# Substitutions in an antibody Fv modelled against an HD domain-containing protein

Target, an HD domain-containing protein from Alphaproteobacteria: MADRQDHSGMAALSICEALLLAIKDRELLPEHEIVGVLHDAAAVHETAVGNNDEKDMHQAAAVLINKIIASGYRVRQ

Starting Fv (heavy chain H: and light chain L:, each numbered sequentially): VH: QVQLVQSGAEVKKPGASVKVSCKAFGYTFDVRIMHWVRQAPGQGLEWVGWIHVRINLTRYAQKFQGRVTMTRDTSISTAYMELSRLRSDDTAVYYCARIEYTPEGIYLSWGQGTMVTVSS VL: DIQMTQSPSSVSASVGDRVTIACQASQYIDDFLNWYQQRPGKAPQLLIYKASSLESGVPSRFSGSGSGTDFTLTINSLQPEDFATYYCQQVLMTRLTFGGGTKLEIK

Modelled complex:
């Protein structure tokens, strides 16, 4: 069950990472605007309601997005 | 660069409702999340919730679920927070705030605050 | 949720003193940490962003340091206008979380 859902999530994440790199490398958005886009994506997860299992899933998604912000979207200095 | 201007102070009785407005002066109002934060006298800062102005999605702190409604009117660049069934412990300064994304940094821009006093 | 633990909750000091305020995040936030100064009856105002960068117009007696989870605000040679409440705030996540505040009072 988890492995089948992982395929769609893995593909979506890989596509999003490739797009973020393209946006950064082509300077289509400055770094501070990229953080804004990622914050919009994370916002629902960071404040999600639901049972404990649903909240845990949302927290995990927020942690992943926050890691992308903290370490992975380094724009050239 | 963004200026947030809030409606004036309000005095209310227990059981009433209050609606606080926050007008944004700047061209990015309809793109971002607007937060509401309150501060009771002598106390720290307490997050009430947010509204995403573009997609009209809201999230409220659990403490306020069922009593708070956040709305916006994009035609006048204004966000609103309405709190119902007021109690004396709702007495606080209510702030609107939004995260500013600038080349220098990412930080909160604050409205001037709206004092809401709930007294019998 | 990222919890921000701020210490001390209050401090009494004299003009000319050096004061250090600590802030600890419950998880890694890199340098996504801001400090705000709040004078009585006023909204919080940005003091330091990105852990250590001074906002325009902030005197050089203020300094911030740290990254990751442990952060420090230092005020050298306190002036009368520095007696206020100071808050740290993480901006890694959009859900706002603030330290509990440090009230700096004149001795």
């Amino acid at each position: 069950m988890a492995d089948r859902q992982d395929h769609s999530g893995m593909a979506a994440l890989s596509i999003c990472e490739a797009l973020l790199l393209a946006i950064k490398d082509r300077e289509l958005l400055p770094e501070h605007e990229i953080v804004g886009v990622l914050h919009d994506a994370a916002a629902v997860h960071e404040t999600a309601v639901g049972n404990n299992d649903e909240k845990d899933m949302h927290q995990a998604a927020a942690v992943l997005i926050n890691k992308i912000i903290a370490s992975g979207y380094r724009v050239r200095q | 660069q963004v200026q947030l201007v809030q409606s004036g102070a309000e005095v209310k009785k227990p059981g009433a409702s209050v609606k606080v407005s926050c007008k944004a002066f700047g061209y990015t109002f309809d793109v971002r999340i607007m937060h509401w934060v309150r501060q009771a006298p002598g106390q720290g800062l307490e997050w009430v919730g947010w509204i995403h102005v573009r997609i009209n999605l809201t999230r409220y702190a659990q403490k306020f679920q069922g009593r708070v409604t956040m709305t916006r009117d994009t035609s006048i660049s204004t966000a609103y927070m309405e709190l119902s069934r007021l109690r004396s412990d709702d007495t606080a300064v209510y702030y609107c705030a939004r995260i500013e994304y600038t080349p220098e940094g990412i930080y909160l821009s604050w409205g001037q605050g709206t004092m809401v006093t709930v007294s019998s | 949720d990222i919890q921000m633990t701020q210490s001390p909750s209050s401090v009494s000091a004299s003009v000319g003193d050096r004061v250090t305020i600590a802030c600890q995040a419950s998880q890694y936030i890199d340098d996504f940490l801001n400090w705000y100064q709040q004078r009585p009856g006023k909204a919080p105002q940005l003091l330091i962003y990105k852990a250590s960068s001074l906002e325009s117009g902030v005197p050089s007696r203020f300094s911030g340091s740290g990254s990751g989870t442990d952060f420090t605000l230092t005020i050298n040679s306190l002036q009368p206008e520095d007696f206020a409440t100071y808050y740290c705030q993480q901006v890694l996540m959009t859900r706002l979380t603030f330290g509990g505040g440090t009230k700096l009072e004149i001795k």

All structures and changes in binding were predicted computationally, and none was confirmed by measurement.

## Trial 1. L:M93E

For L:M93E in CDR-L3, the computed binding was essentially unaltered, and the starting design remained the running best. L:Met93 had packed against target Glu46, whereas the glutamate only grazed target Asn66. Elsewhere, H:Leu57 gained packing on target Val44, which may have offset the loss.

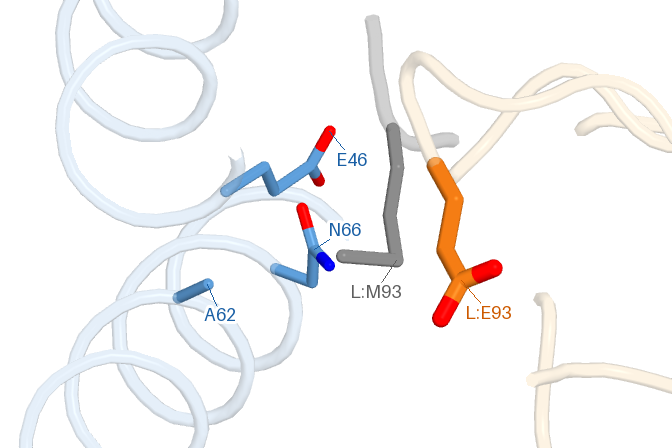
L:M93E, with the old side chain in gray, the new one in orange, and target Glu46, Ala62 and Asn66 in blue. Throughout, dashed lines are the polar contacts of just the one model drawn; the text follows the consensus of the predictions, so the two can differ.

## Trial 2. L:D30S

L:D30S in CDR-L1 was evaluated for its effect on binding, and the prediction was favorable, so it was carried forward. Aspartate and serine both made only marginal contact with target Ala70, leaving the gain unexplained by contacts. A small neutral residue may be easier to accommodate than a carboxylate beside this nonpolar side chain.

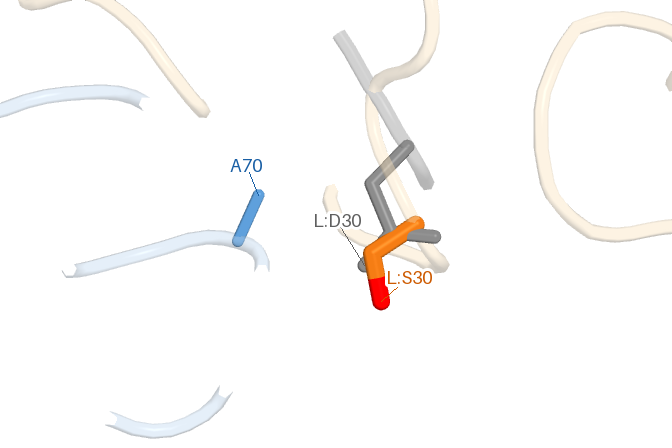
L:D30S beside target Ala70.

## Trial 3. H:I33F

Predicted affinity increased over the running best following H:I33F in CDR-H1, and the substitution was kept. Isoleucine had scarcely reached target Ala43, while phenylalanine packed against both Ala43 and His39. The neighboring H:Arg32 gained packing on target Gly36 and Asp40 and a hydrogen bond to the Gly36 backbone, although L:Val91 lost its backbone hydrogen bond to target His39. The larger ring probably filled space left open over the small alanine.

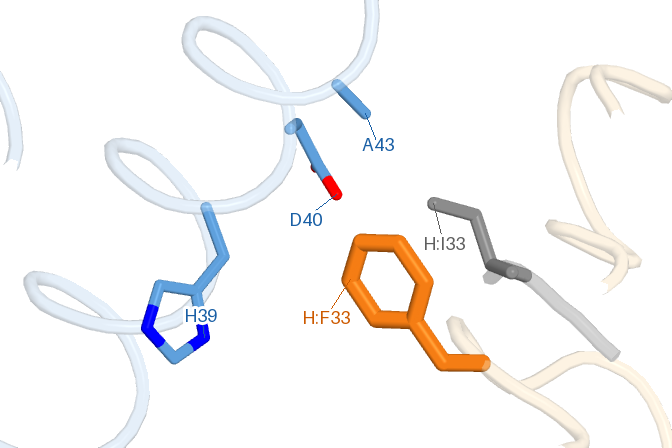
H:I33F with target His39, Asp40 and Ala43.

## Trial 4. L:F32Y

The modelled effect of L:F32Y in CDR-L1 was neutral, and phenylalanine was retained. Both rings lay against target Val35 and Ile69. These aliphatic side chains cannot hydrogen-bond, which may be why an added hydroxyl brought no advantage.

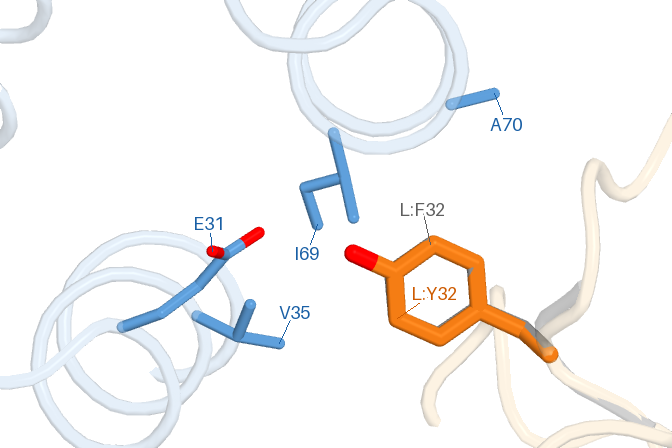
L:F32Y with target Glu31, Val35, Ile69 and Ala70.

## Trial 5. H:T102S

Judged against the running best, the predicted hold of the H:T102S variant was neither firmer nor looser, and it was set aside. Threonine at this CDR-H3 position had only brushed target His32, while serine formed a backbone hydrogen bond with it, to no evident benefit.

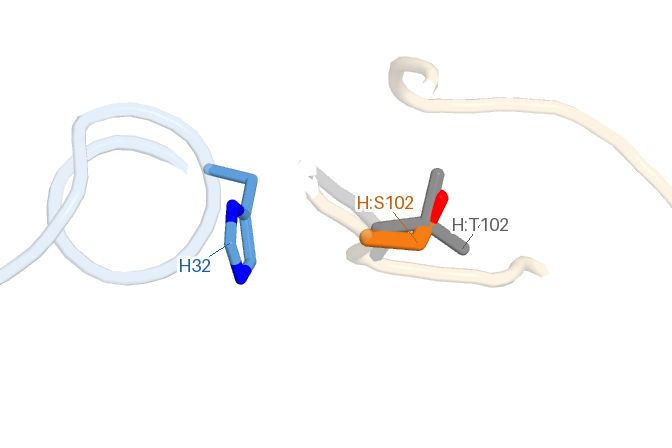
H:T102S beside target His32.

## Trial 6. H:L57I

H:L57I in CDR-H2 amounted to a neutral change in predicted binding and was not kept. Leucine had packed on target Val44, and isoleucine packed on Ala43 instead. One small hydrophobic contact appeared to replace another of similar value.

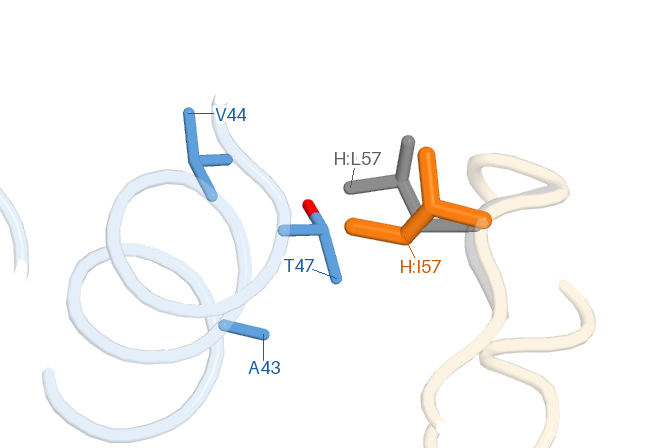
H:L57I with target Ala43, Val44 and Thr47.

## Trial 7. H:T58H

Computed binding was about the same with H:T58H in CDR-H2, so the running best stood. Threonine and histidine each made only glancing contact with target Thr47, and the larger side chain found no new partner.

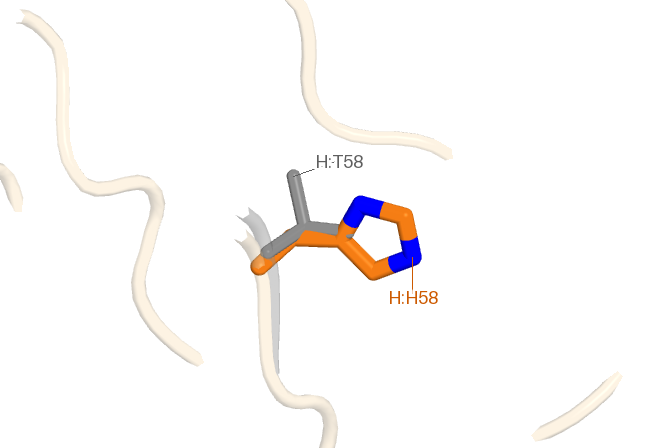
H:T58H, with no target residue close enough to be drawn.

## Trial 8. H:D30N

When H:D30N in CDR-H1 was evaluated, the prediction was neutral, and aspartate stayed. Neither residue made a persistent contact with the target, which probably made the charge unimportant here.

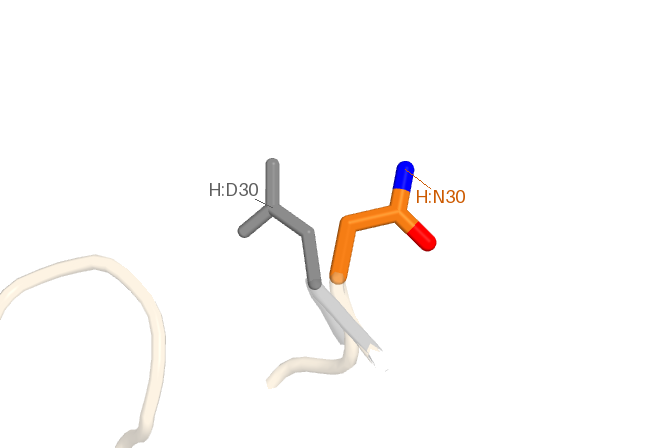
The site of H:D30N, with no target residue in drawing range.

## Trial 9. L:Y28R

Relative to the running best, predicted affinity was maintained after L:Y28R in CDR-L1, which was not adopted. Tyrosine had rested against target Ala70, whereas arginine had no lasting contact. The ring's packing therefore seemed to contribute little.

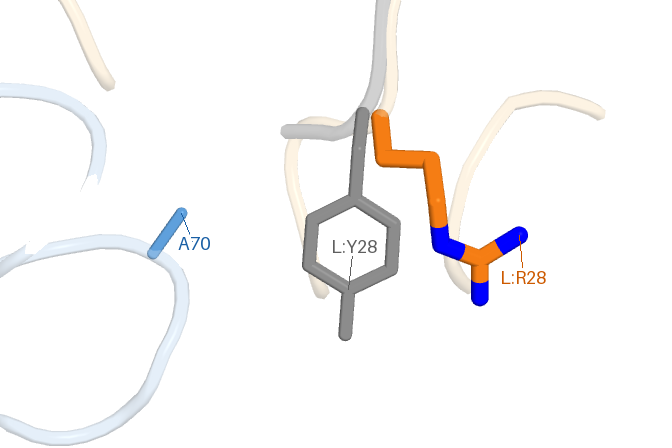
L:Y28R with target Ala70.

## Trial 10. L:D31N

The computed effect of L:D31N in CDR-L1 was neutral, leaving the running best unchanged. Neither side chain engaged the target steadily. Set beside L:D30S, this suggested that removing a negative charge from the loop was not helpful at every position.

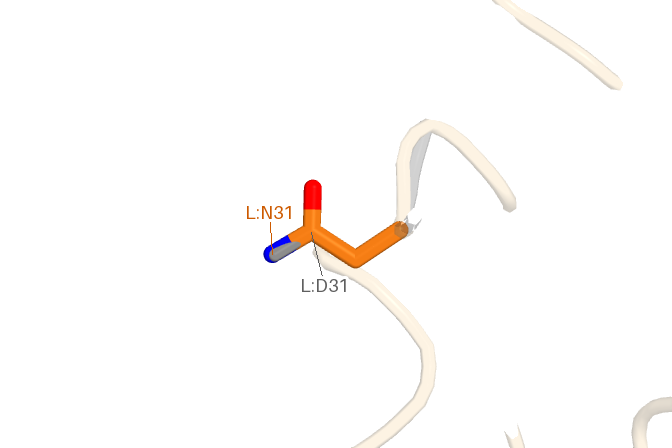
L:D31N, with no target residue near enough to appear.

## Trial 11. H:I55L

Compared with the running best, the H:I55L variant had a firmer predicted hold on the target and took its place. Isoleucine at this CDR-H2 position had lightly touched target Val44, and leucine lightly touched both Val44 and Asp40. Elsewhere, H:Leu57 gained packing on target Ala43 and Thr47, and L:Thr94 on target Glu46. The benefit may thus have been indirect, with the altered branching letting other residues settle against the helix.

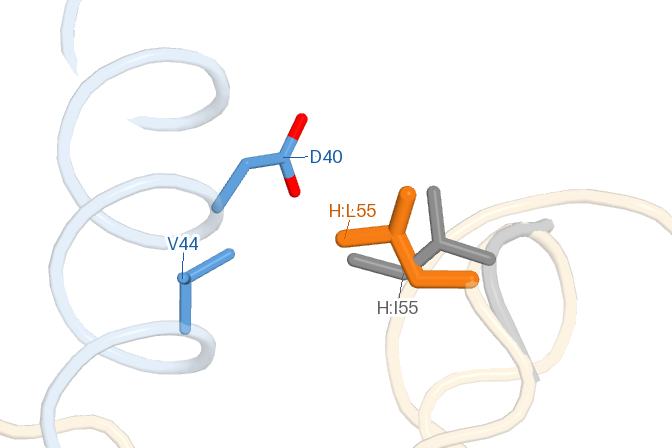
H:I55L with target Asp40 and Val44.

## Trial 12. H:Y101R

H:Y101R in CDR-H3 was a predicted setback and was discarded. Tyrosine had packed on target His32, Val35, Gly36 and His39 and hydrogen-bonded to His39. Arginine preserved most of this and added a backbone hydrogen bond with His32, but lost Val35. H:Arg32 also lost its packing and hydrogen bond at target Gly36, while H:His52 gained packing on target Asp40. An aromatic ring probably covered this stretch of helix better than a flexible, charged chain.

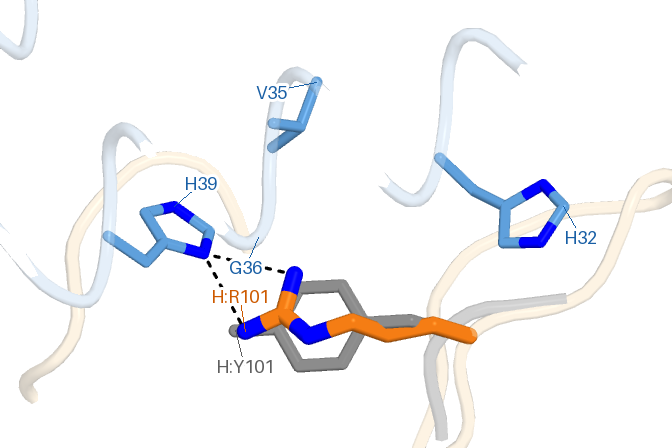
H:Y101R with target His32, Val35, Gly36 and His39.

## Trial 13. H:L57N

Weaker binding was computed for H:L57N in CDR-H2, so leucine was retained. In the running best it packed on target Ala43, Val44 and Thr47. Asparagine kept only Thr47, to which it also hydrogen-bonded. Since isoleucine had been tolerated, the position appeared to need a hydrophobic side chain, whose loss one polar bond did not repay.

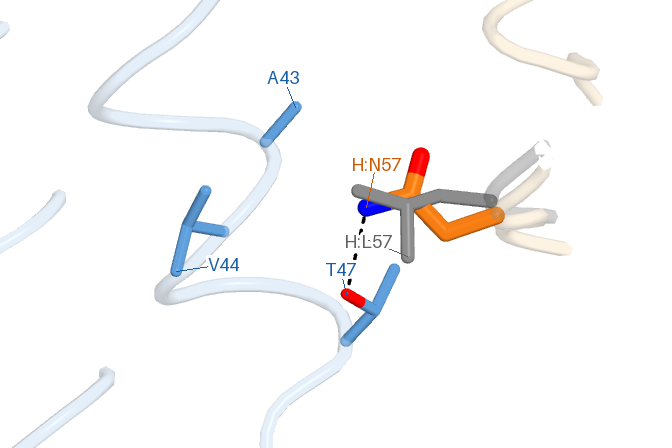
H:L57N with target Ala43, Val44 and Thr47.

## Trial 14. H:I99R

Evaluation of H:I99R in CDR-H3 gave a favorable prediction, and the variant became the running best. Isoleucine had made no stable target contact, and arginine just reached target His39. So slight a contact does not explain the gain, although longer-range attraction to acidic target residues such as Asp40 may have contributed.

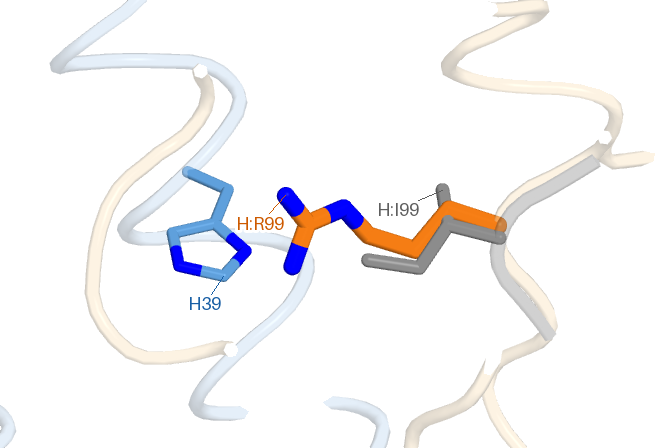
H:I99R beside target His39.

## Trial 15. H:H52T

Predicted affinity decreased from that of the running best following H:H52T in CDR-H2, and histidine was kept. It had hydrogen-bonded to target Asp40, whereas threonine merely skimmed target Ala43. Threonine was probably too short to reach the carboxylate, and new packing of H:Leu55 on that residue did not make up the difference.

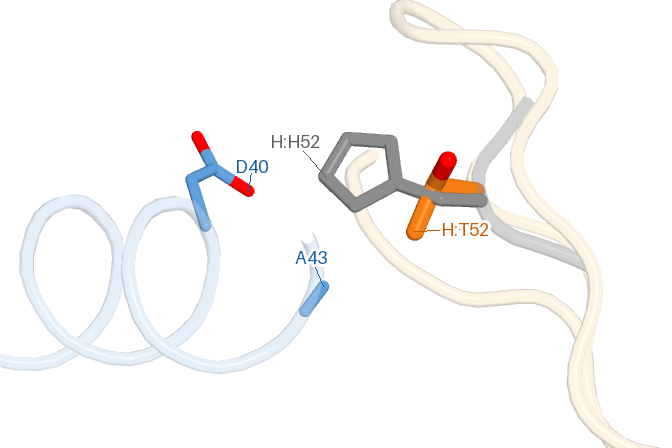
H:H52T with target Asp40 and Ala43.

## Best design and what the predictions favor

The best design in the series combined L:D30S, H:I33F, H:I55L and H:I99R. It ranked far above the start in predicted binding, and its interface was modelled with confidence.

Its sequence: VH: QVQLVQSGAEVKKPGASVKVSCKAFGYTFDVRFMHWVRQAPGQGLEWVGWIHVRLNLTRYAQKFQGRVTMTRDTSISTAYMELSRLRSDDTAVYYCARREYTPEGIYLSWGQGTMVTVSS VL: DIQMTQSPSSVSASVGDRVTIACQASQYISDFLNWYQQRPGKAPQLLIYKASSLESGVPSRFSGSGSGTDFTLTINSLQPEDFATYYCQQVLMTRLTFGGGTKLEIK

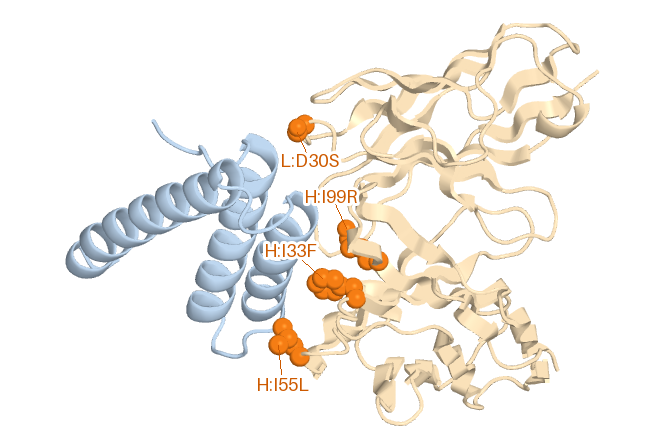
The whole final complex, with the target in pale blue, the binder in pale orange, and side chains that differ from the start as orange spheres.

The predictions favored aromatic and aliphatic cover along the helical target surface from His32 to Thr47. H:Tyr101 lay over target His32, Val35, Gly36 and His39, H:Phe33 over His39 and Ala43, and H:Leu57 over Ala43, Val44 and Thr47. L:Phe32, where tyrosine served equally, bridged target Val35 and Ile69. H:Trp50 on target Ala43 and Thr47, and L:Leu92 on target Asn66, Ile69 and Ala70, extended the packing but were never varied.

The target's acidic residues were met by hydrogen-bonding or basic side chains, with the clearest support for H:His52 at target Asp40. In the final model, H:Arg32 formed salt bridges with target Glu33 and Asp40, while target Glu46 received a salt bridge from H:Arg59 and a hydrogen bond from L:Thr94; these three binder positions were not tested. Where direct contact was light, the predictions preferred L:Ser30, H:Leu55 and H:Arg99, for less certain reasons.

The predictions argued against replacing H:Tyr101 with a flexible charged residue, making H:Leu57 polar, or shortening H:His52. An added hydrogen bond did not improve predicted binding when it came at the cost of hydrophobic packing.